Designing a minibinder against a phage head closure protein

The target is a phage head closure protein from Bacillaceae: MYEEFPHTITFQKFEQIPNGGGGFKKEWVDAITDCEAFVDSLTGKEYYQAQQLENPVEYNVYFPYREDVKNDMRIIWKDRNDRVLVIQSPPIDQGGQGEILCFKCRSGENIC

The starting binder: HPMSARDRERARLEREAAYHRRQMEKYRDIMRANAQGSGEWDRAYRIMRGHVHALVDALQQLEALN

The two are predicted to dock like this:
């Protein structure tokens, strides 16, 4: 059983879509929309430690356990004008209880 | 057979997890009721963050009992 979280996120996946001329283009498409999550910003100390390890993580994104998320997706933070969060970790089961997953993320501003 | 010490500790951690889930719901509702960036929103966010961390810690302790 999980608790409702205060933030709303959408997971997108990068797919090849036919362009009508016999070729393909890649596009981010919504895969899982309007999921409840807790977007937790790293503190100054936590952020500094991540940078020292050359790990550009800025957020821990907690959300209810599910098996259909992959780290090649990206997250859209709906509460912050659709800010893009780029996933930097595999899905991490918090305590192995099948209740809460975490993705470690960075901001994706100005990154394709 | 009587409950083991491990079984009692598991039950304690499960009660802690349930408590933190209820607190998260409470403070999520407070955040929803207040403008983002307001003093009330900021305070509720910090309190909820504490409960999220406590829930995660309780779940990790439950895993260690296995």
């Amino acid at each position: 059983m999980y608790e409702e979280f205060p933030h709303t996120i959408t997971f997108q996946k990068f797919e090849q879509i036919p362009n009508g001329g016999g070729g393909f283009k890649k596009e981010w498409v919504d895969a899982i929309t309007d999921c409840e999550a807790f977007v937790d910003s790293l503190t100054g100390k936590e952020y500094y430690q991540a940078q020292q390890l050359e790990n550009p993580v800025e957020y821990n994104v907690y959300f209810p356990y599910r098996e259909d998320v992959k780290n090649d997706m990206r997250i859209i933070w709906k509460d912050r004008n659709d800010r893009v969060l780029v996933i930097q970790s595999p899905p991490i089961d918090q305590g192995g209880q099948g209740e809460i997953l975490c993705f470690k993320c960075r901001s994706g501003e100005n990154i394709c | 057979h009587p409950m083991s010490a491990r079984d009692r500790e598991r039950a304690r951690l499960e009660r802690e997890a349930a408590y933190h889930r209820r607190q998260m719901e409470k403070y999520r509702d407070i955040m929803r009721a207040n403008a983002q960036g307001s003093g009330e929103w900021d305070r509720a966010y910090r309190i909820m963050r504490g409960h999220v961390h406590a829930l995660v810690d309780a779940l990790q302790q439950l895993e260690a009992l296995n």

All structures and changes in binding described here are computed predictions, and none has been checked by experiment.

Carrying H53L, the modelled complex appears about as stable as with the starting binder. Neither histidine nor leucine at this position in the binder's second helix gives a reliable placement on the target, so there are no contacts to compare. The starting binder remains the parent sequence.

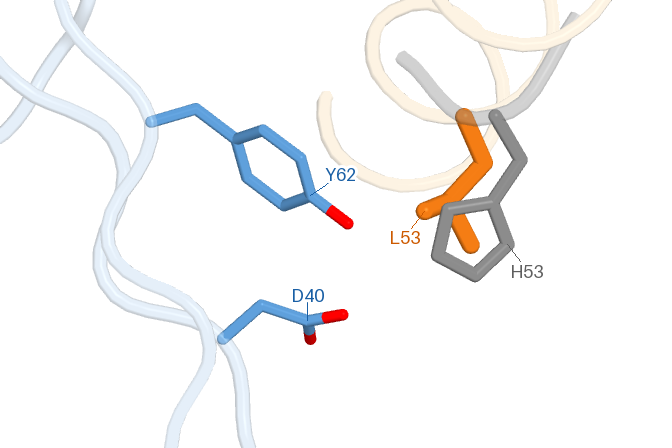
The H53L site, with the old side chain in gray, the new one in orange, and target Asp40 and Tyr62 in blue. The close-ups each come from a single predicted structure, whose polar contacts are dashed; the text counts only contacts that most of the models share.

E63G probably makes a far better binder, by prediction. The binder now takes up a defined position, with Gly63, near the end of helix 2, just grazing target Gly95 and Gln97. So slight a contact suggests that the gain comes from removing a glutamate whose bulk or charge suits this target loop poorly. This design becomes the parent sequence.

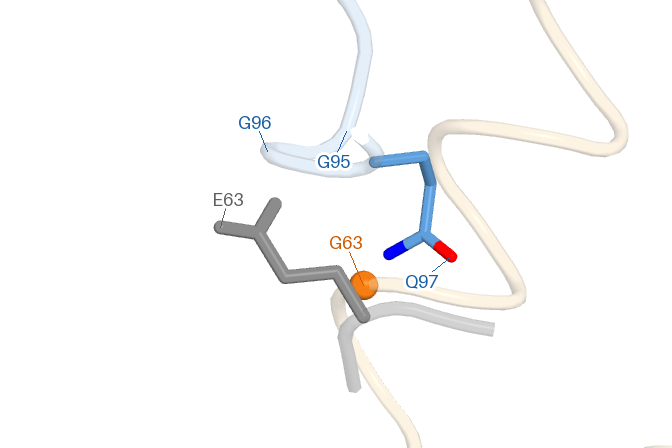
E63G beside target Gly95, Gly96 and Gln97.

M48F appears neutral for predicted binding. Met48 in helix 2 lies against target Pro6 and Phe38. The ring keeps both and also reaches Glu4 and Phe5, while binder Arg28 gains a hydrogen bond to the backbone of target Glu3. This nonpolar patch seems to accept a larger hydrophobe without rewarding it, and Met48 stays.

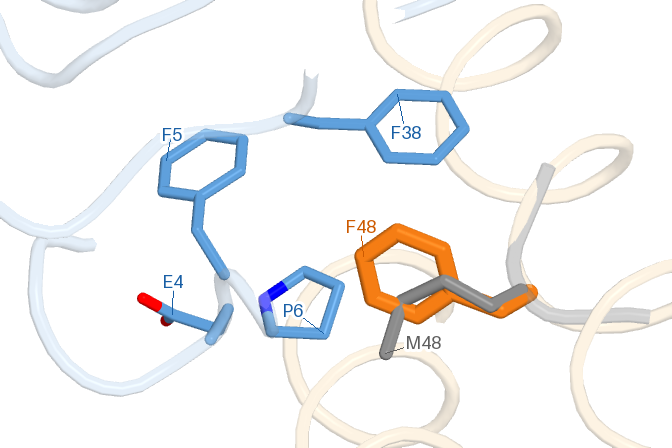
M48F with target Glu4, Phe5, Pro6 and Phe38.

With E25R+L62Q, the modelled complex appears more stable than with the parent sequence. In helix 1, Glu25 rests against target Glu4, acid against acid, whereas Arg25 keeps the contact and forms a salt bridge. Gln62 leans on target Gln97 as the leucine does. Binder Arg28 also trades a salt bridge with target Glu36 for a hydrogen bond to the Glu3 backbone. The charge reversal is an attractive explanation, but this design cannot separate the edits. Both carry forward.

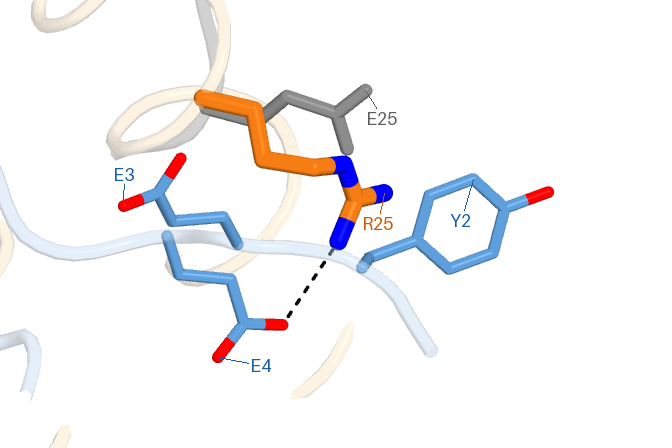
E25R next to target Tyr2, Glu3 and Glu4.

The prediction for R49K+L55F is probably a much worse binder. Lys49 retains the arginine's contact with target Phe38 and its salt bridge to Asp40, and Phe55 meets target Ile100 as the leucine does, so the contacts do not explain the loss. Lysine may be a poor substitute for the flat guanidinium group, or the ring may be too bulky. Neither edit is kept.

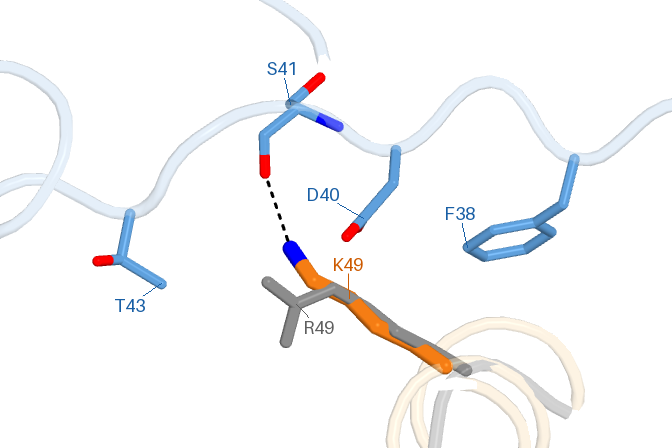
R49K among target Phe38, Asp40, Ser41 and Thr43.

In the calculations, D42L appears to leave binding unchanged. Neither side chain at this helix 2 position holds a lasting contact with the target, which may be why the charge matters so little. Elsewhere, binder Arg49 settles against target Asp40 and binder Gln60 loses its hydrogen bond to target Gln94. The parent sequence keeps Asp42.

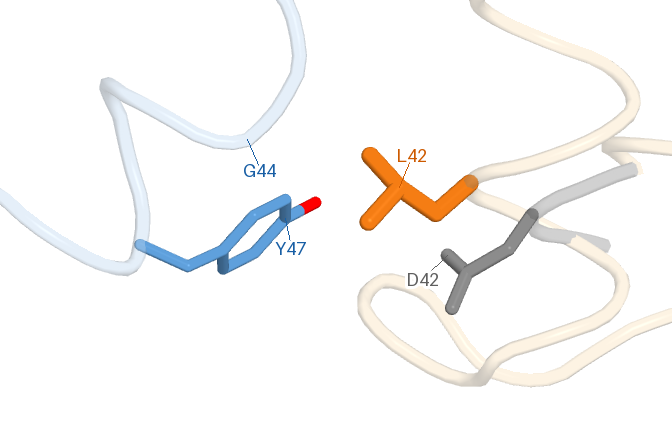
D42L, shown with target Gly44 and Tyr47.

Carrying R25Y, the predicted complex appears far less stable. Arg25 lies along target Glu4 and pairs with its charge, but with tyrosine the binder can no longer be placed reliably. A rigid, neutral ring is presumably a poor partner for this acidic stretch of the target. Arg25 stays.

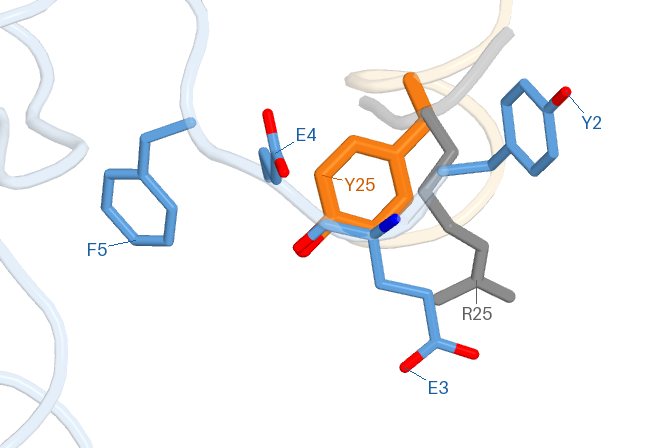
R25Y with target Tyr2, Glu3, Glu4 and Phe5.

L55V is probably a neutral change in computed binding. Leu55 sits against target Ile100, while the shorter valine only brushes it, so close packing here seems dispensable. That leaves open whether the larger phenylalanine is to blame in R49K+L55F. Leu55 is retained.

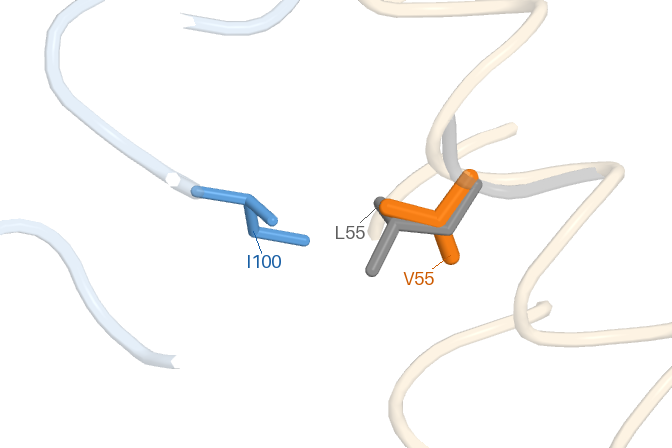
L55V opposite target Ile100.

W41Y appears to boost predicted binding. Trp41, early in helix 2, has no persistent partner on the target, whereas tyrosine hydrogen bonds to target His7. Binder Gln36 also gains a hydrogen bond to the backbone of target Asp79, and binder Arg49 closes against target Asp40. The phenolic hydroxyl plausibly helps anchor this end of the binder. Tyr41 joins the parent sequence.

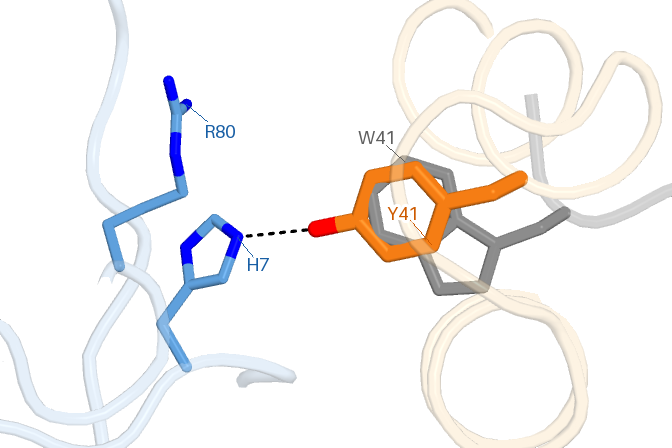
W41Y near target His7 and Arg80.

With V52F, the modelled complex looks much less stable than with the parent sequence. Val52, midway along helix 2, nestles against target Phe38 and Tyr62. Phenylalanine reaches Phe5 and Ile100 as well, and binder Tyr45 gains a hydrogen bond to target Asp40. However, binder Gln36, Val56 and Leu59 lose their contacts with target Asp79, Tyr62 and Gln94, respectively. The ring likely acts as a wedge, disturbing the interface on either side. Val52 stays.

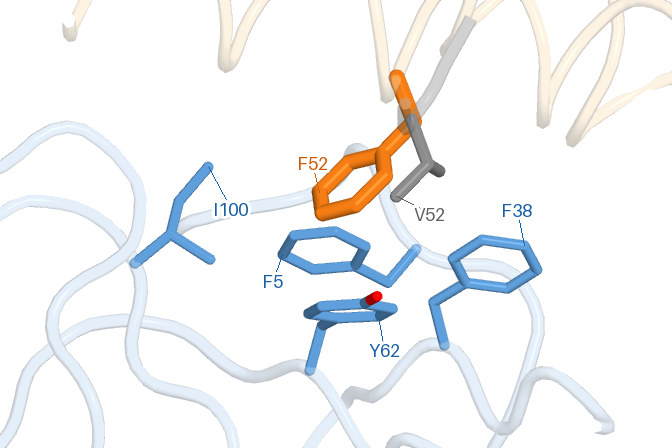
V52F among target Phe5, Phe38, Tyr62 and Ile100.

For R32K, the expected effect on binding is probably neutral. Arg32 in helix 1 forms a salt bridge with target Glu3 and a hydrogen bond to the Phe5 backbone. Lysine instead lies against target Pro6 and bonds to its backbone. One arrangement seems to compensate for the other, and the parent sequence keeps arginine.

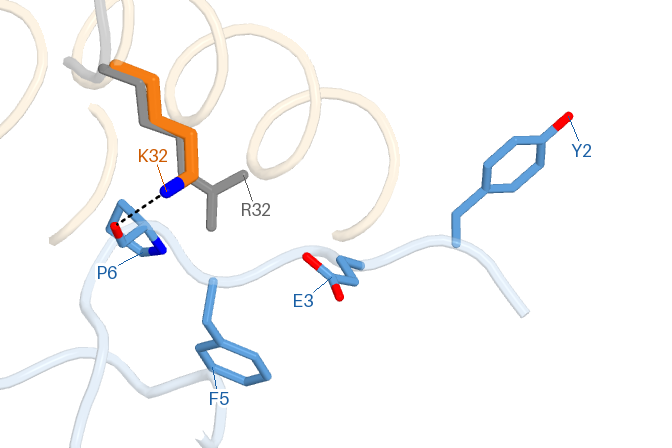
R32K alongside target Tyr2, Glu3, Phe5 and Pro6.

As modelled, Q36V appears to make little difference to binding. Gln36, in the loop between the binder's helices, hydrogen bonds to the backbone of target Asp79. A valine side chain cannot do that, but it rests against target Arg80, apparently an even exchange. Gln36 remains.

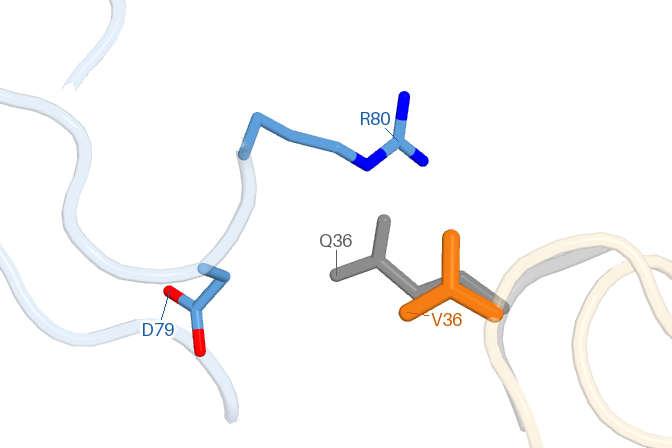
Q36V beside target Asp79 and Arg80.

Carrying M24F, the computed complex appears far less stable. Met24 in helix 1 touches target Glu4 and Phe5, and the ring extends to Pro6. Binder Arg28 and Arg49 gain hydrogen bonds to the backbones of target Glu4 and Ser41, respectively. Yet helix 1 loses packing: Arg25 against target Glu4, Arg28 against Phe5, and Met31 against Pro6. The stiff ring may displace neighbours that flexible methionine accommodates. The edit is dropped.

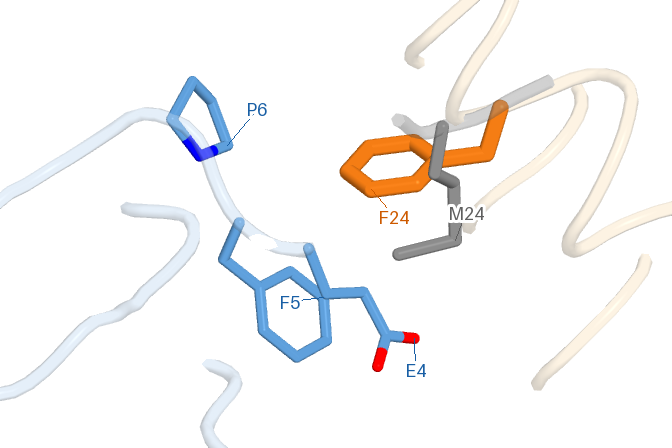
M24F against target Glu4, Phe5 and Pro6.

M48R probably gives a far worse binder, according to the prediction. Methionine covers target Pro6 and Phe38, while the arginine design has no dependable binding position. Since phenylalanine is tolerated here, placing a charge on a nonpolar patch is a likelier problem than size alone. Met48 is kept.

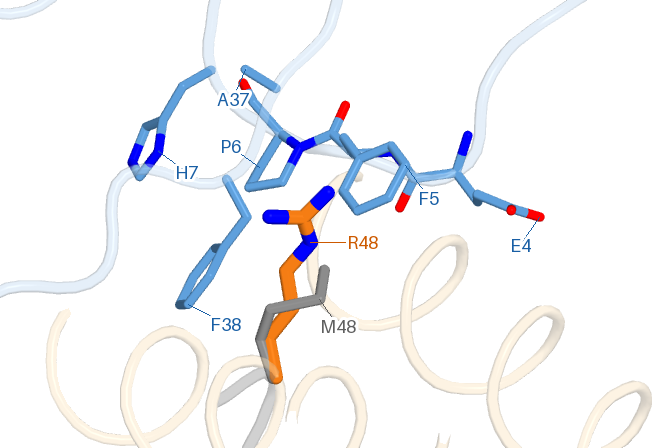
M48R laid onto the parent sequence's pose, with target residues including Phe5, Pro6, His7 and Phe38.

R25K appears neutral for modelled binding. Lysine still lies against target Glu4 but lacks the arginine's salt bridge, so that bridge seems not to be essential. Taken with the glutamate and tyrosine designs, this suggests that a flexible, positive side chain near the acid is enough. The parent sequence retains Arg25.

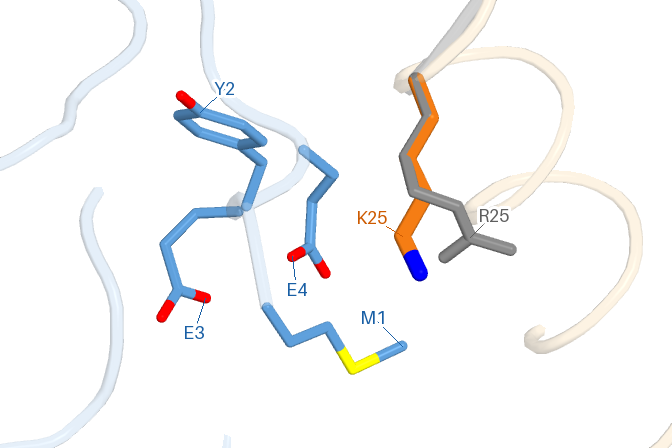
R25K near target Met1, Tyr2, Glu3 and Glu4.

With V56M, the predicted complex appears as stable as with the parent sequence. Val56 in helix 2 contacts target Tyr62 and Gln94. Methionine keeps these and adds Ile100, while binder Arg49 gains a salt bridge with target Glu46. There seems to be room for a longer, pliable side chain but no clear benefit, so Val56 stays.

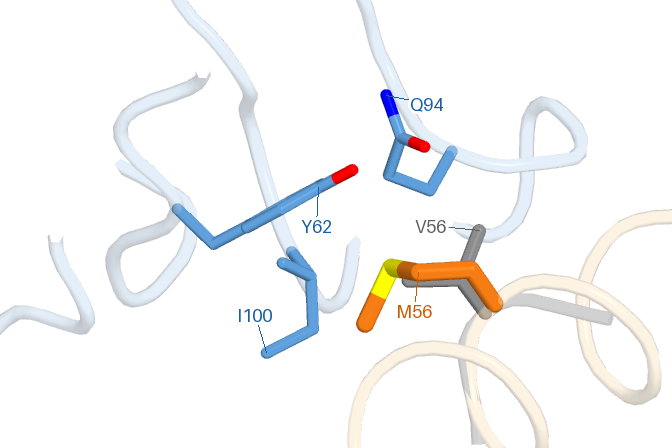
V56M with target Tyr62, Gln94 and Ile100.

The best design overall carries E25R+W41Y+L62Q+E63G and is predicted to bind far better than the start, with a confidently modelled interface: HPMSARDRERARLEREAAYHRRQMRKYRDIMRANAQGSGEYDRAYRIMRGHVHALVDALQQQGALN

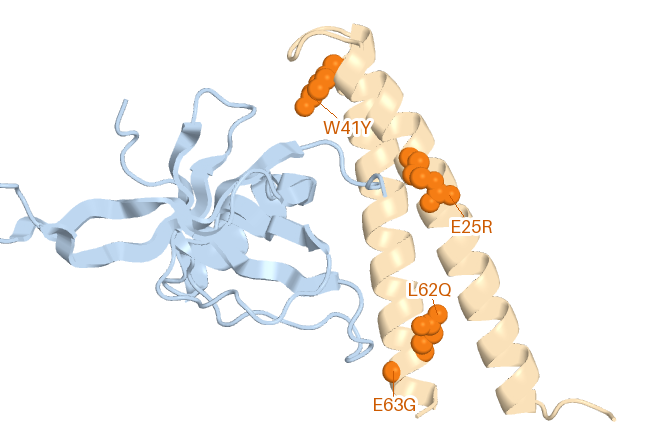
The final complex, with the target in pale blue, the binder in pale orange, and side chains that differ from the start as orange spheres.

The predictions favor a binder whose first helix brings long, positive side chains to the target's acidic N-terminal loop. Binder Arg21 pairs with target Glu4 and Glu99, Arg25 with Glu4, and Arg32 with Glu3, while Arg28 runs along the loop and bonds to its backbone. Lysine serves about as well at 25 or 32. Binder Met24 and Met31 add flexible packing around target Phe5 and Pro6.

On the second helix, they favor a row of moderately sized hydrophobes: Met48 over target Pro6 and Phe38, Val52 and Val56 against Tyr62, and Leu55 and Leu59 against Ile100. Polar groups border this row, with binder Tyr41 bonding to target His7, Tyr45 to the backbone of Val39 and Ser41, and Arg49 and His53 to Asp40. Near target Gln97, glycine is strongly preferred to glutamate at binder position 63.

They argue against arginine at binder position 48, aromatic rings at 24, 25 or 52, and the combination of Lys49 with Phe55. Extra bulk is tolerated at 48 and 56 when it is nonpolar, but a side chain that reaches more of the target is a poor trade if its neighbours lose their packing.